Designing a nanobody against a DUF6504 domain-containing protein

The target, a DUF6504 domain-containing protein from unclassified Chloroflexota: MKLFKSHKSVPSREPIRLLALHHGYFPRRFAWRGQNYAIDTVERAWTEVRSGGTVEGYRFRVRCAEGTFELLQEAASKRWYLIRGRAL

The starting nanobody, numbered sequentially along its chain: QVQLVESGGGLVQPGGSLRLSCAASGSRFRPFLMGWYRQAPGKQRELVAHIIFFGNSSYADSVKGRFTISRDNAKNTVYLQMNSLKPEDTAVYYCNELGFDLDSPTFEPSKDSSSWGQGTQVTVSS

Computed backbone of the complex, before any changes:
């Protein structure tokens, strides 16, 4: 952790393992802190772009039996994260 | 947070064409799943076409081969090109962000994105 990007803020993303995809892009199952999560619904999905149009990442608000989570896949690295501490 | 504005409707004769636009506000935010719906008087709103960010698209059987959904990511805009229009296509057309139900693979309006806009009227009549 972090980091010294930490200026008294809570970390905004935590690495996760994506276990399954639907059609190669919708997250279906993921692992976080030793627990597996099955996704029932992708409630909202969007891309984030820089001002020049370059895609930075893909964000998914997902519903599981355990609750609603926000997932991010970085476009360049393809790594997946859970976003924490965001009001929606 | 994202606002969607439909435009491009109008009065056209059977066999004619129209191009609808769905402009999203916010230059850095691109809805991943977008769809066009229509609602004729006295009928339920129905999904006519949808498109994902990567360009894959799908159509209701009633419009397949006549309508084309597309997107311009630089303009944050989704289009519906409607050709060979028929009186049965008369409706108010709406765009919306879609979610995806993984248990019964179906596209549905996103529950937390936005309410329906005012839509754009398409009237096909001689």

All structures and binding outcomes here are computed predictions, and none was measured in an assay.

1. Changing the binder's phenylalanine 32 to valine and phenylalanine 100 to tyrosine was computed to be unfavorable. In CDR1, Phe32 had lain against the target's Tyr25, Phe26, Ala45, Trp46 and Tyr58. Valine kept the backbone hydrogen bond to Ala45 but reached only Ala45 and Trp46. In CDR3, Tyr100 preserved the old contacts and added a hydrogen bond to the target's His22. The lost aromatic packing seems the likelier cost, though the changes were not separated. The starting sequence remained the working design.

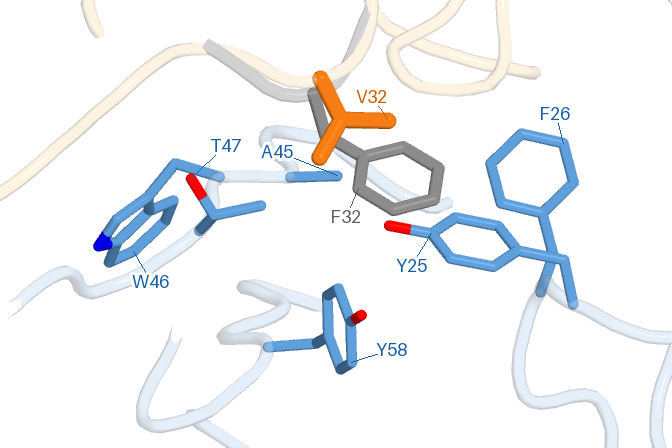
Binder phenylalanine 32 to valine beside target Tyr25, Phe26, Ala45, Trp46 and Tyr58, with the old side chain gray, the new one orange and target residues blue. Throughout, dashed lines are the polar contacts of just the one model drawn; a bond that most other predictions lack is treated as absent in the text.

2. With proline 31 to phenylalanine and phenylalanine 54 to glycine, computed binding went down sharply. The binder's Pro31 had only grazed the target's Ala45 and Trp46, while Phe54, in CDR2, had rested on the target's Tyr25 and Tyr58. The variant could not be placed reliably, so its contacts are unknown. Losing either proline's backbone constraint or the aromatic ring at 54 could have mattered.

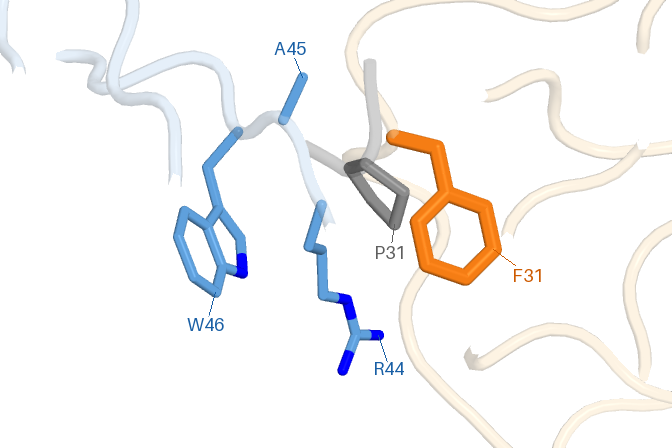
Binder proline 31 to phenylalanine, with target Arg44, Ala45 and Trp46.

3. The variant carrying arginine 28 to serine and leucine 102 to isoleucine ranked worse. The binder's Arg28 had made a backbone hydrogen bond with the target's Val49. Its Leu102 had nestled against the target's His22, Ile39 and Asp40, with hydrogen bonds to Asp40 and the target's own Arg28. Isoleucine branches closer to the backbone and may fit there less well, but no dependable model of the complex emerged to show it.

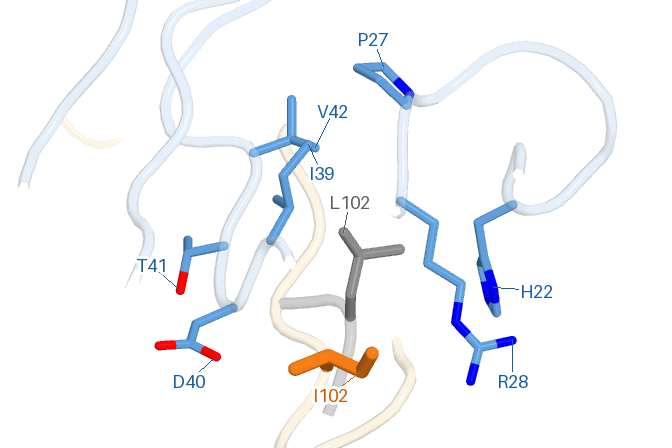
Binder leucine 102 to isoleucine, with target residues including His22, Arg28, Ile39 and Asp40.

4. Aspartate 103 to serine, on its own, was computed to be favorable. This CDR3 aspartate had sat close to the target's Asp40, putting like charges together, whereas the neutral serine merely brushed it. Relief of that repulsion probably explains the gain, which came even though the binder's Leu102 lost its hydrogen bond to the target's Arg28. The variant became the working design.

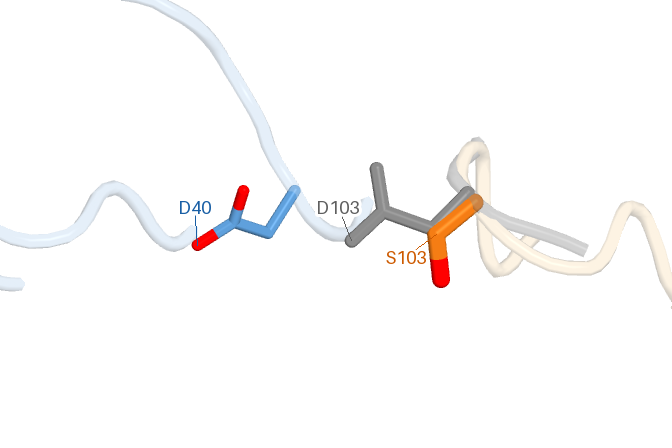
Binder aspartate 103 to serine, with target Asp40.

5. Arginine 28 to lysine together with leucine 33 to asparagine ranked far worse than the working design. The binder's Lys28 retained the positive charge and the backbone bond to the target's Val49. Leu33, however, had leaned on the target's Phe26, and the polar asparagine found no stable partner. The binder's Phe32 also shifted from the target's Tyr25 toward Thr47, and its Phe53 left Val55. This suggests that position 33 needs a hydrophobic side chain, although lysine may have contributed.

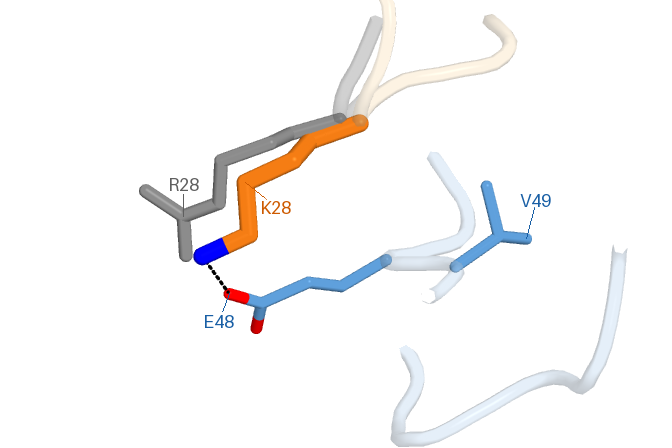
Binder arginine 28 to lysine, with target Glu48 and Val49.

6. Computed binding went down when leucine 102 alone was changed to glutamine. The backbone bond to the target's Asp40 survived, but the side chain gave up the target's His22 and Ile39 and lay against its Arg28 and Asp40. The binder's Ser110 also lost its hydrogen bond to the backbone of the target's Glu43. Taken with the isoleucine variant, this suggests that both leucine's shape and its nonpolar character suit the site.

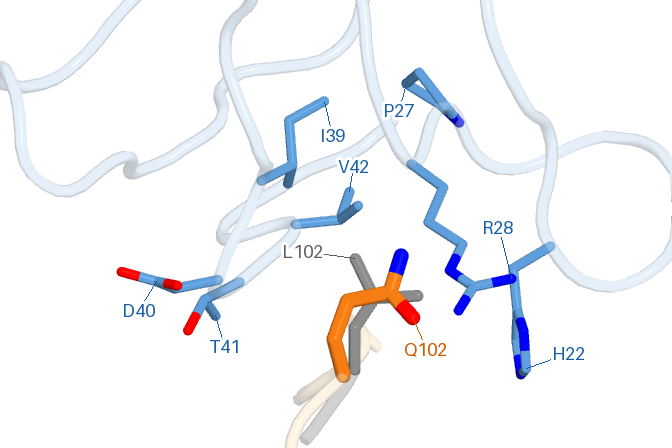
Binder leucine 102 to glutamine, with target residues including His22, Arg28, Ile39 and Asp40.

7. Phenylalanine 54 to tyrosine with phenylalanine 100 to glycine was computed to be strongly unfavorable. The binder's Phe54 had been in firm contact with the target's Tyr58, which the tyrosine only skimmed. Gly100 still made the backbone bond to the target's Val42, but had no ring to lay against His22 and Phe26. Packing therefore thinned in both loops, and glycine may also have made CDR3 more flexible.

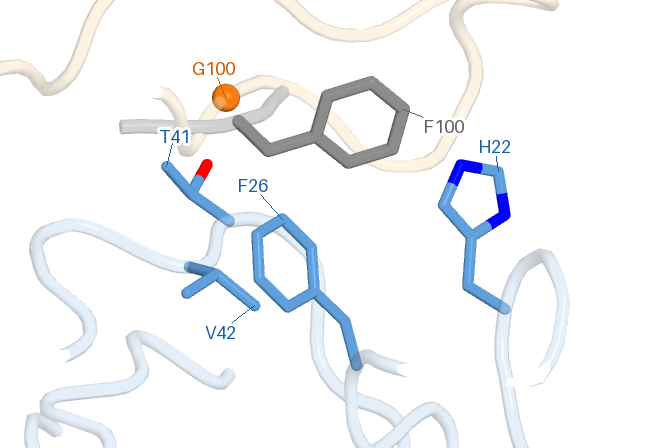
Binder phenylalanine 100 to glycine, with target His22, Phe26, Thr41 and Val42.

8. Proline 31 to phenylalanine, this time paired with aspartate 112 to asparagine, ranked far worse. The binder's Asp112, in CDR3, had touched the target's Arg44 and formed a salt bridge with its Arg61, which a neutral amide cannot do. The binding geometry was too uncertain to interpret. Both variants with Phe31 had now behaved this way, casting suspicion on that change without isolating it.

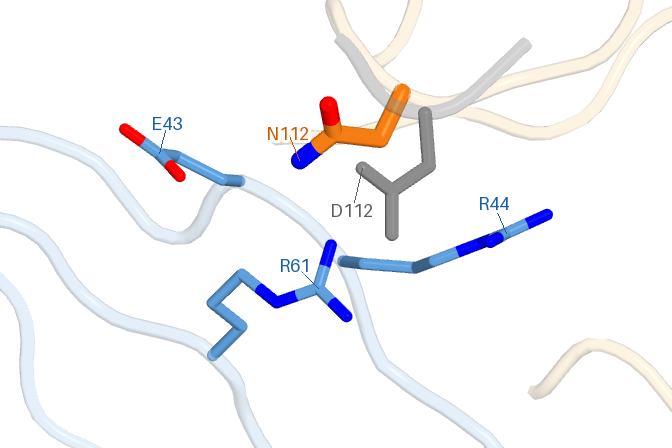
Binder aspartate 112 to asparagine, with target Glu43, Arg44 and Arg61.

9. Serine 27 to glutamate left computed binding about the same. Before and after, this CDR1 residue had only a glancing contact with the target's Val49. It apparently lay too near the edge of the interface for the added charge to matter, and the working design kept its serine.

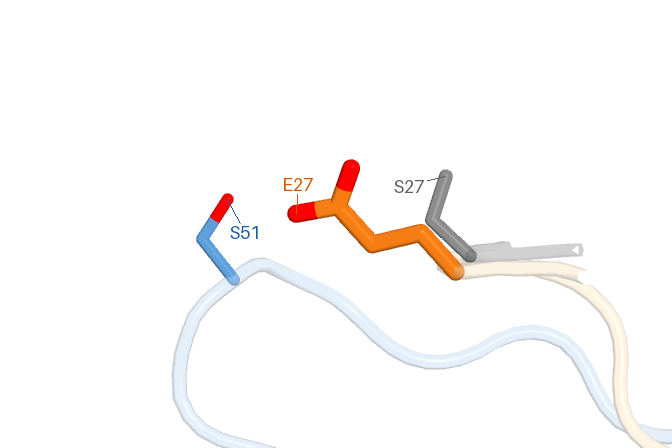
Binder serine 27 to glutamate, with target Ser51.

10. Changing phenylalanine 53 to tyrosine and glycine 99 to aspartate sent computed binding steeply down. In CDR2, Phe53 had covered the target's Thr47, Val55 and Tyr58, while Gly99, in CDR3, had lightly met its Val42 and Glu43. No trustworthy placement was found for the variant. An aspartate near Glu43 could be repelled, and the added hydroxyl could be awkward in a largely nonpolar contact, but both ideas remain conjecture.

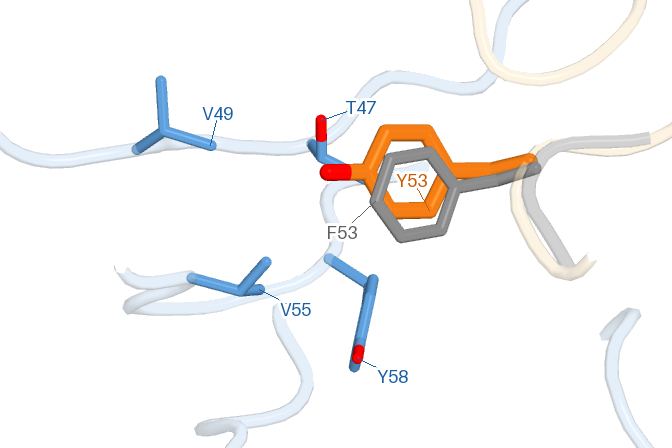
Binder phenylalanine 53 to tyrosine, with target Thr47, Val49, Val55 and Tyr58.

11. The combination of phenylalanine 29 to tyrosine and proline 31 to leucine ranked far worse. The binder's Tyr29 lay against the target's Trp46 and Glu48, as phenylalanine had, and Leu31 made only faint contacts with the target's Arg44, Ala45 and Trp46. The clear loss was the backbone bond between the binder's Arg28 and the target's Val49. Proline may help hold CDR1 in shape, though the contacts explain little of so large a drop.

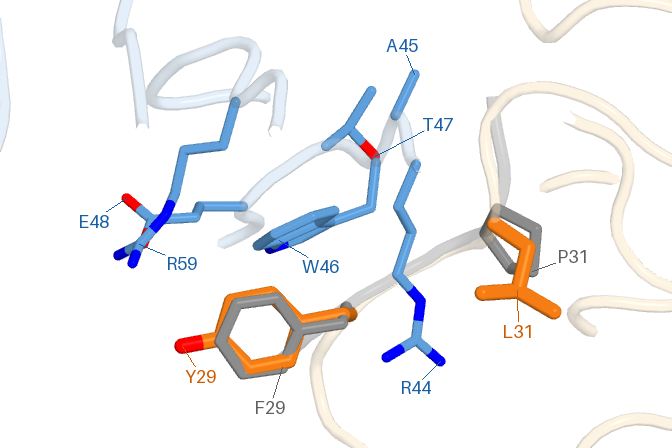
Binder phenylalanine 29 to tyrosine and proline 31 to leucine, with target Arg44, Ala45, Trp46 and Glu48.

12. With serine 103 to arginine and phenylalanine 107 to tyrosine, both in CDR3, computed binding went up. Arginine settled against the target's Asp40, which serine had scarcely reached, and Tyr107 maintained the earlier ring's contact with the target's Phe26. A positive charge beside Asp40 fits the earlier benefit of removing a negative one, although tyrosine may share the credit. Both changes entered the working design.

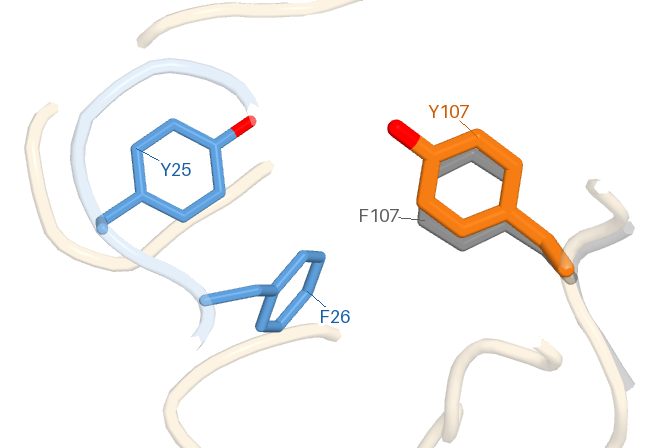
Binder phenylalanine 107 to tyrosine, with target Tyr25 and Phe26.

13. Arginine 30 to serine with proline 31 to tryptophan was computed to be unfavorable. The binder's Ser30 kept the backbone pairing with the target's Thr47 and added a hydrogen bond to it, but lost arginine's contact with Val49. Trp31, for all its size, only skirted the target's Ala45 and Trp46. This largest replacement for proline came with a milder drop than the others, so bulk alone is an unlikely explanation for the trouble with variants at 31.

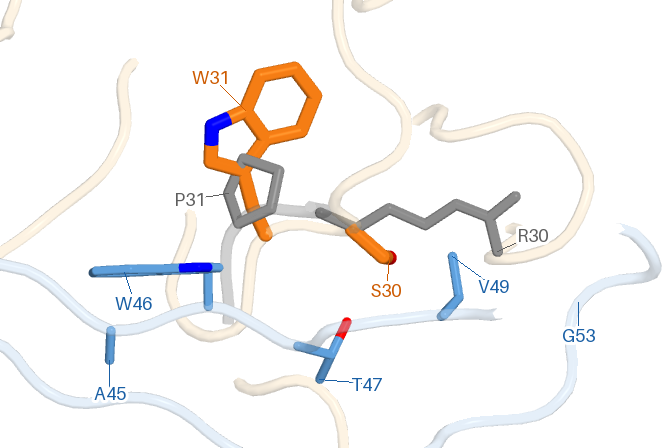
Binder arginine 30 to serine and proline 31 to tryptophan, with target Ala45, Trp46, Thr47 and Val49.

14. The variant with glycine 99 to alanine and serine 110 to isoleucine ranked better. Alanine turned a marginal contact with the target's Glu43 into real packing. Isoleucine gave up serine's hydrogen bond to the Glu43 backbone and lay along the target's Arg44, while the binder's Phe54 regained contact with the target's Tyr25. Charged side chains have nonpolar stems, and covering these may have outweighed the lost bond. The pair was carried into the working design.

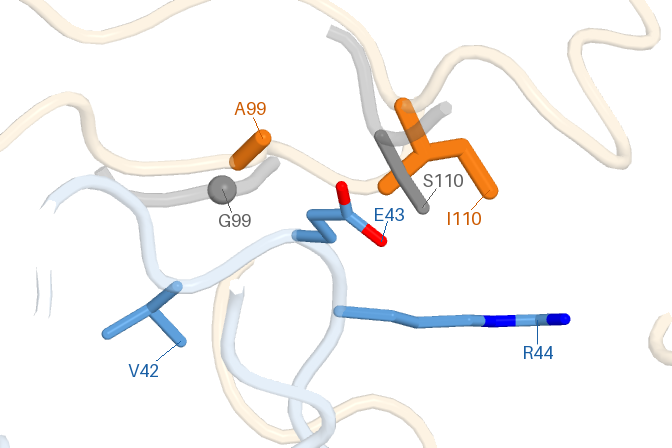
Binder serine 110 to isoleucine and glycine 99 to alanine, with target Val42, Glu43 and Arg44.

15. Phenylalanine 53 to valine and aspartate 112 to glycine together were computed to be strongly unfavorable. Neither new residue held a lasting contact, so the packing on the target's Thr47, Val55 and Tyr58 and the salt bridge to its Arg61 disappeared. The binder's Phe32 also came away from the target's Tyr25, Phe26 and Tyr58, and new contacts elsewhere did not compensate. Phe53 may help support the neighboring aromatic cluster.

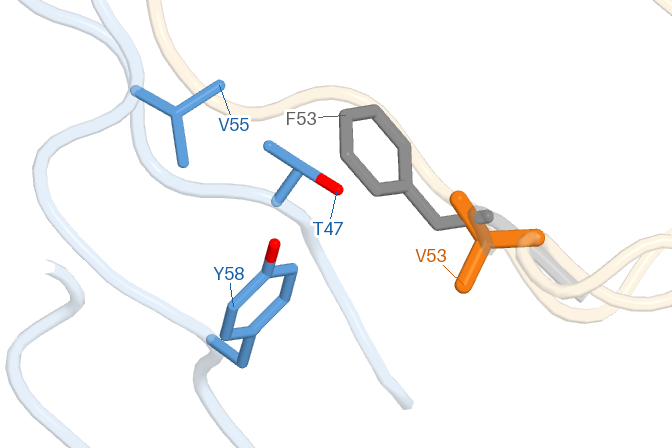
Binder phenylalanine 53 to valine, with target Thr47, Val55 and Tyr58.

16. Computed binding went up with leucine 33 to methionine and glutamate 108 to arginine. Methionine preserved the hydrophobic contact with the target's Phe26. In CDR3, Glu108 had had no consistent partner, and arginine just reached the target's Thr41. The binder's Asp112 lost its salt bridge to the target's Arg61, which was evidently dispensable here. These contacts do not explain the gain, though a positive charge might suit the target's acidic Asp40 and Glu43. This variant became the working design.

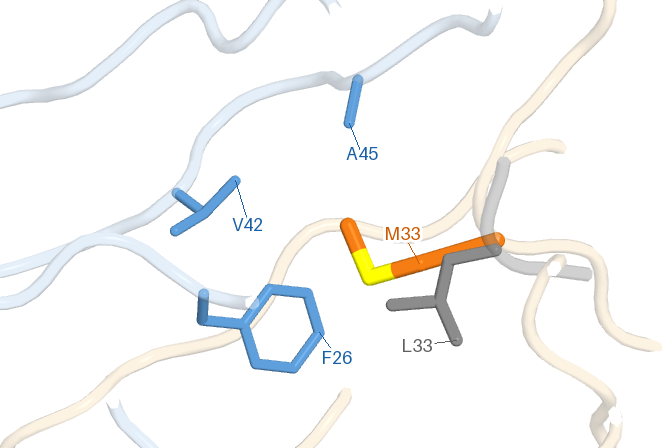
Binder leucine 33 to methionine, with target Phe26, Val42 and Ala45.

That last variant was the best overall and ranked far better than the start, with a confidently predicted interface. It carried Met33, Ala99, Arg103, Tyr107, Arg108 and Ile110. In its model, the binder's Arg103 formed a salt bridge with the target's Asp40, and the binder's Arg28 formed one with the target's Glu56.

The final sequence: QVQLVESGGGLVQPGGSLRLSCAASGSRFRPFMMGWYRQAPGKQRELVAHIIFFGNSSYADSVKGRFTISRDNAKNTVYLQMNSLKPEDTAVYYCNELAFDLRSPTYRPIKDSSSWGQGTQVTVSS

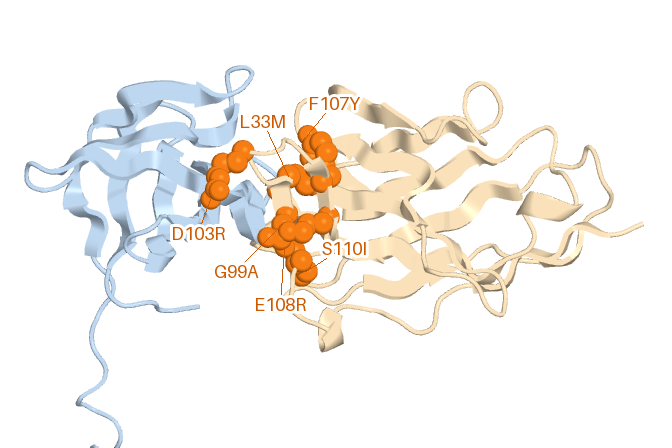
The whole final complex, with the target pale blue, the binder pale orange and the side chains that differ from the start as orange spheres.

The predictions favor a binder that hydrogen-bonds to the target's exposed strand backbone, with binder positions 28, 30 and 32 pairing with Val49, Thr47 and Ala45, and positions 100 and 102 with Val42 and Asp40. Around this, they favor the binder's phenylalanines at 32, 53 and 54 against the target's Tyr25 and Tyr58 patch, and rings at 29 by Trp46 and at 100 and 107 by Phe26. Binder position 33 is best kept hydrophobic, and 102 as leucine against the target's His22 and Ile39. Near the target's acidic residues, the favored binder has arginine at 103, perhaps also at 108, and alanine at 99. The target's Arg44 is met by the binder's Ile110 and a salt bridge from its Glu97.

The clearest things to avoid, each tested alone, are aspartate at binder position 103 and glutamine at 102. Paired changes also argue against shrinking the interface phenylalanines, replacing Pro31, making 33 polar or putting an acid at 99, though those predictions cannot assign the cost to a single residue.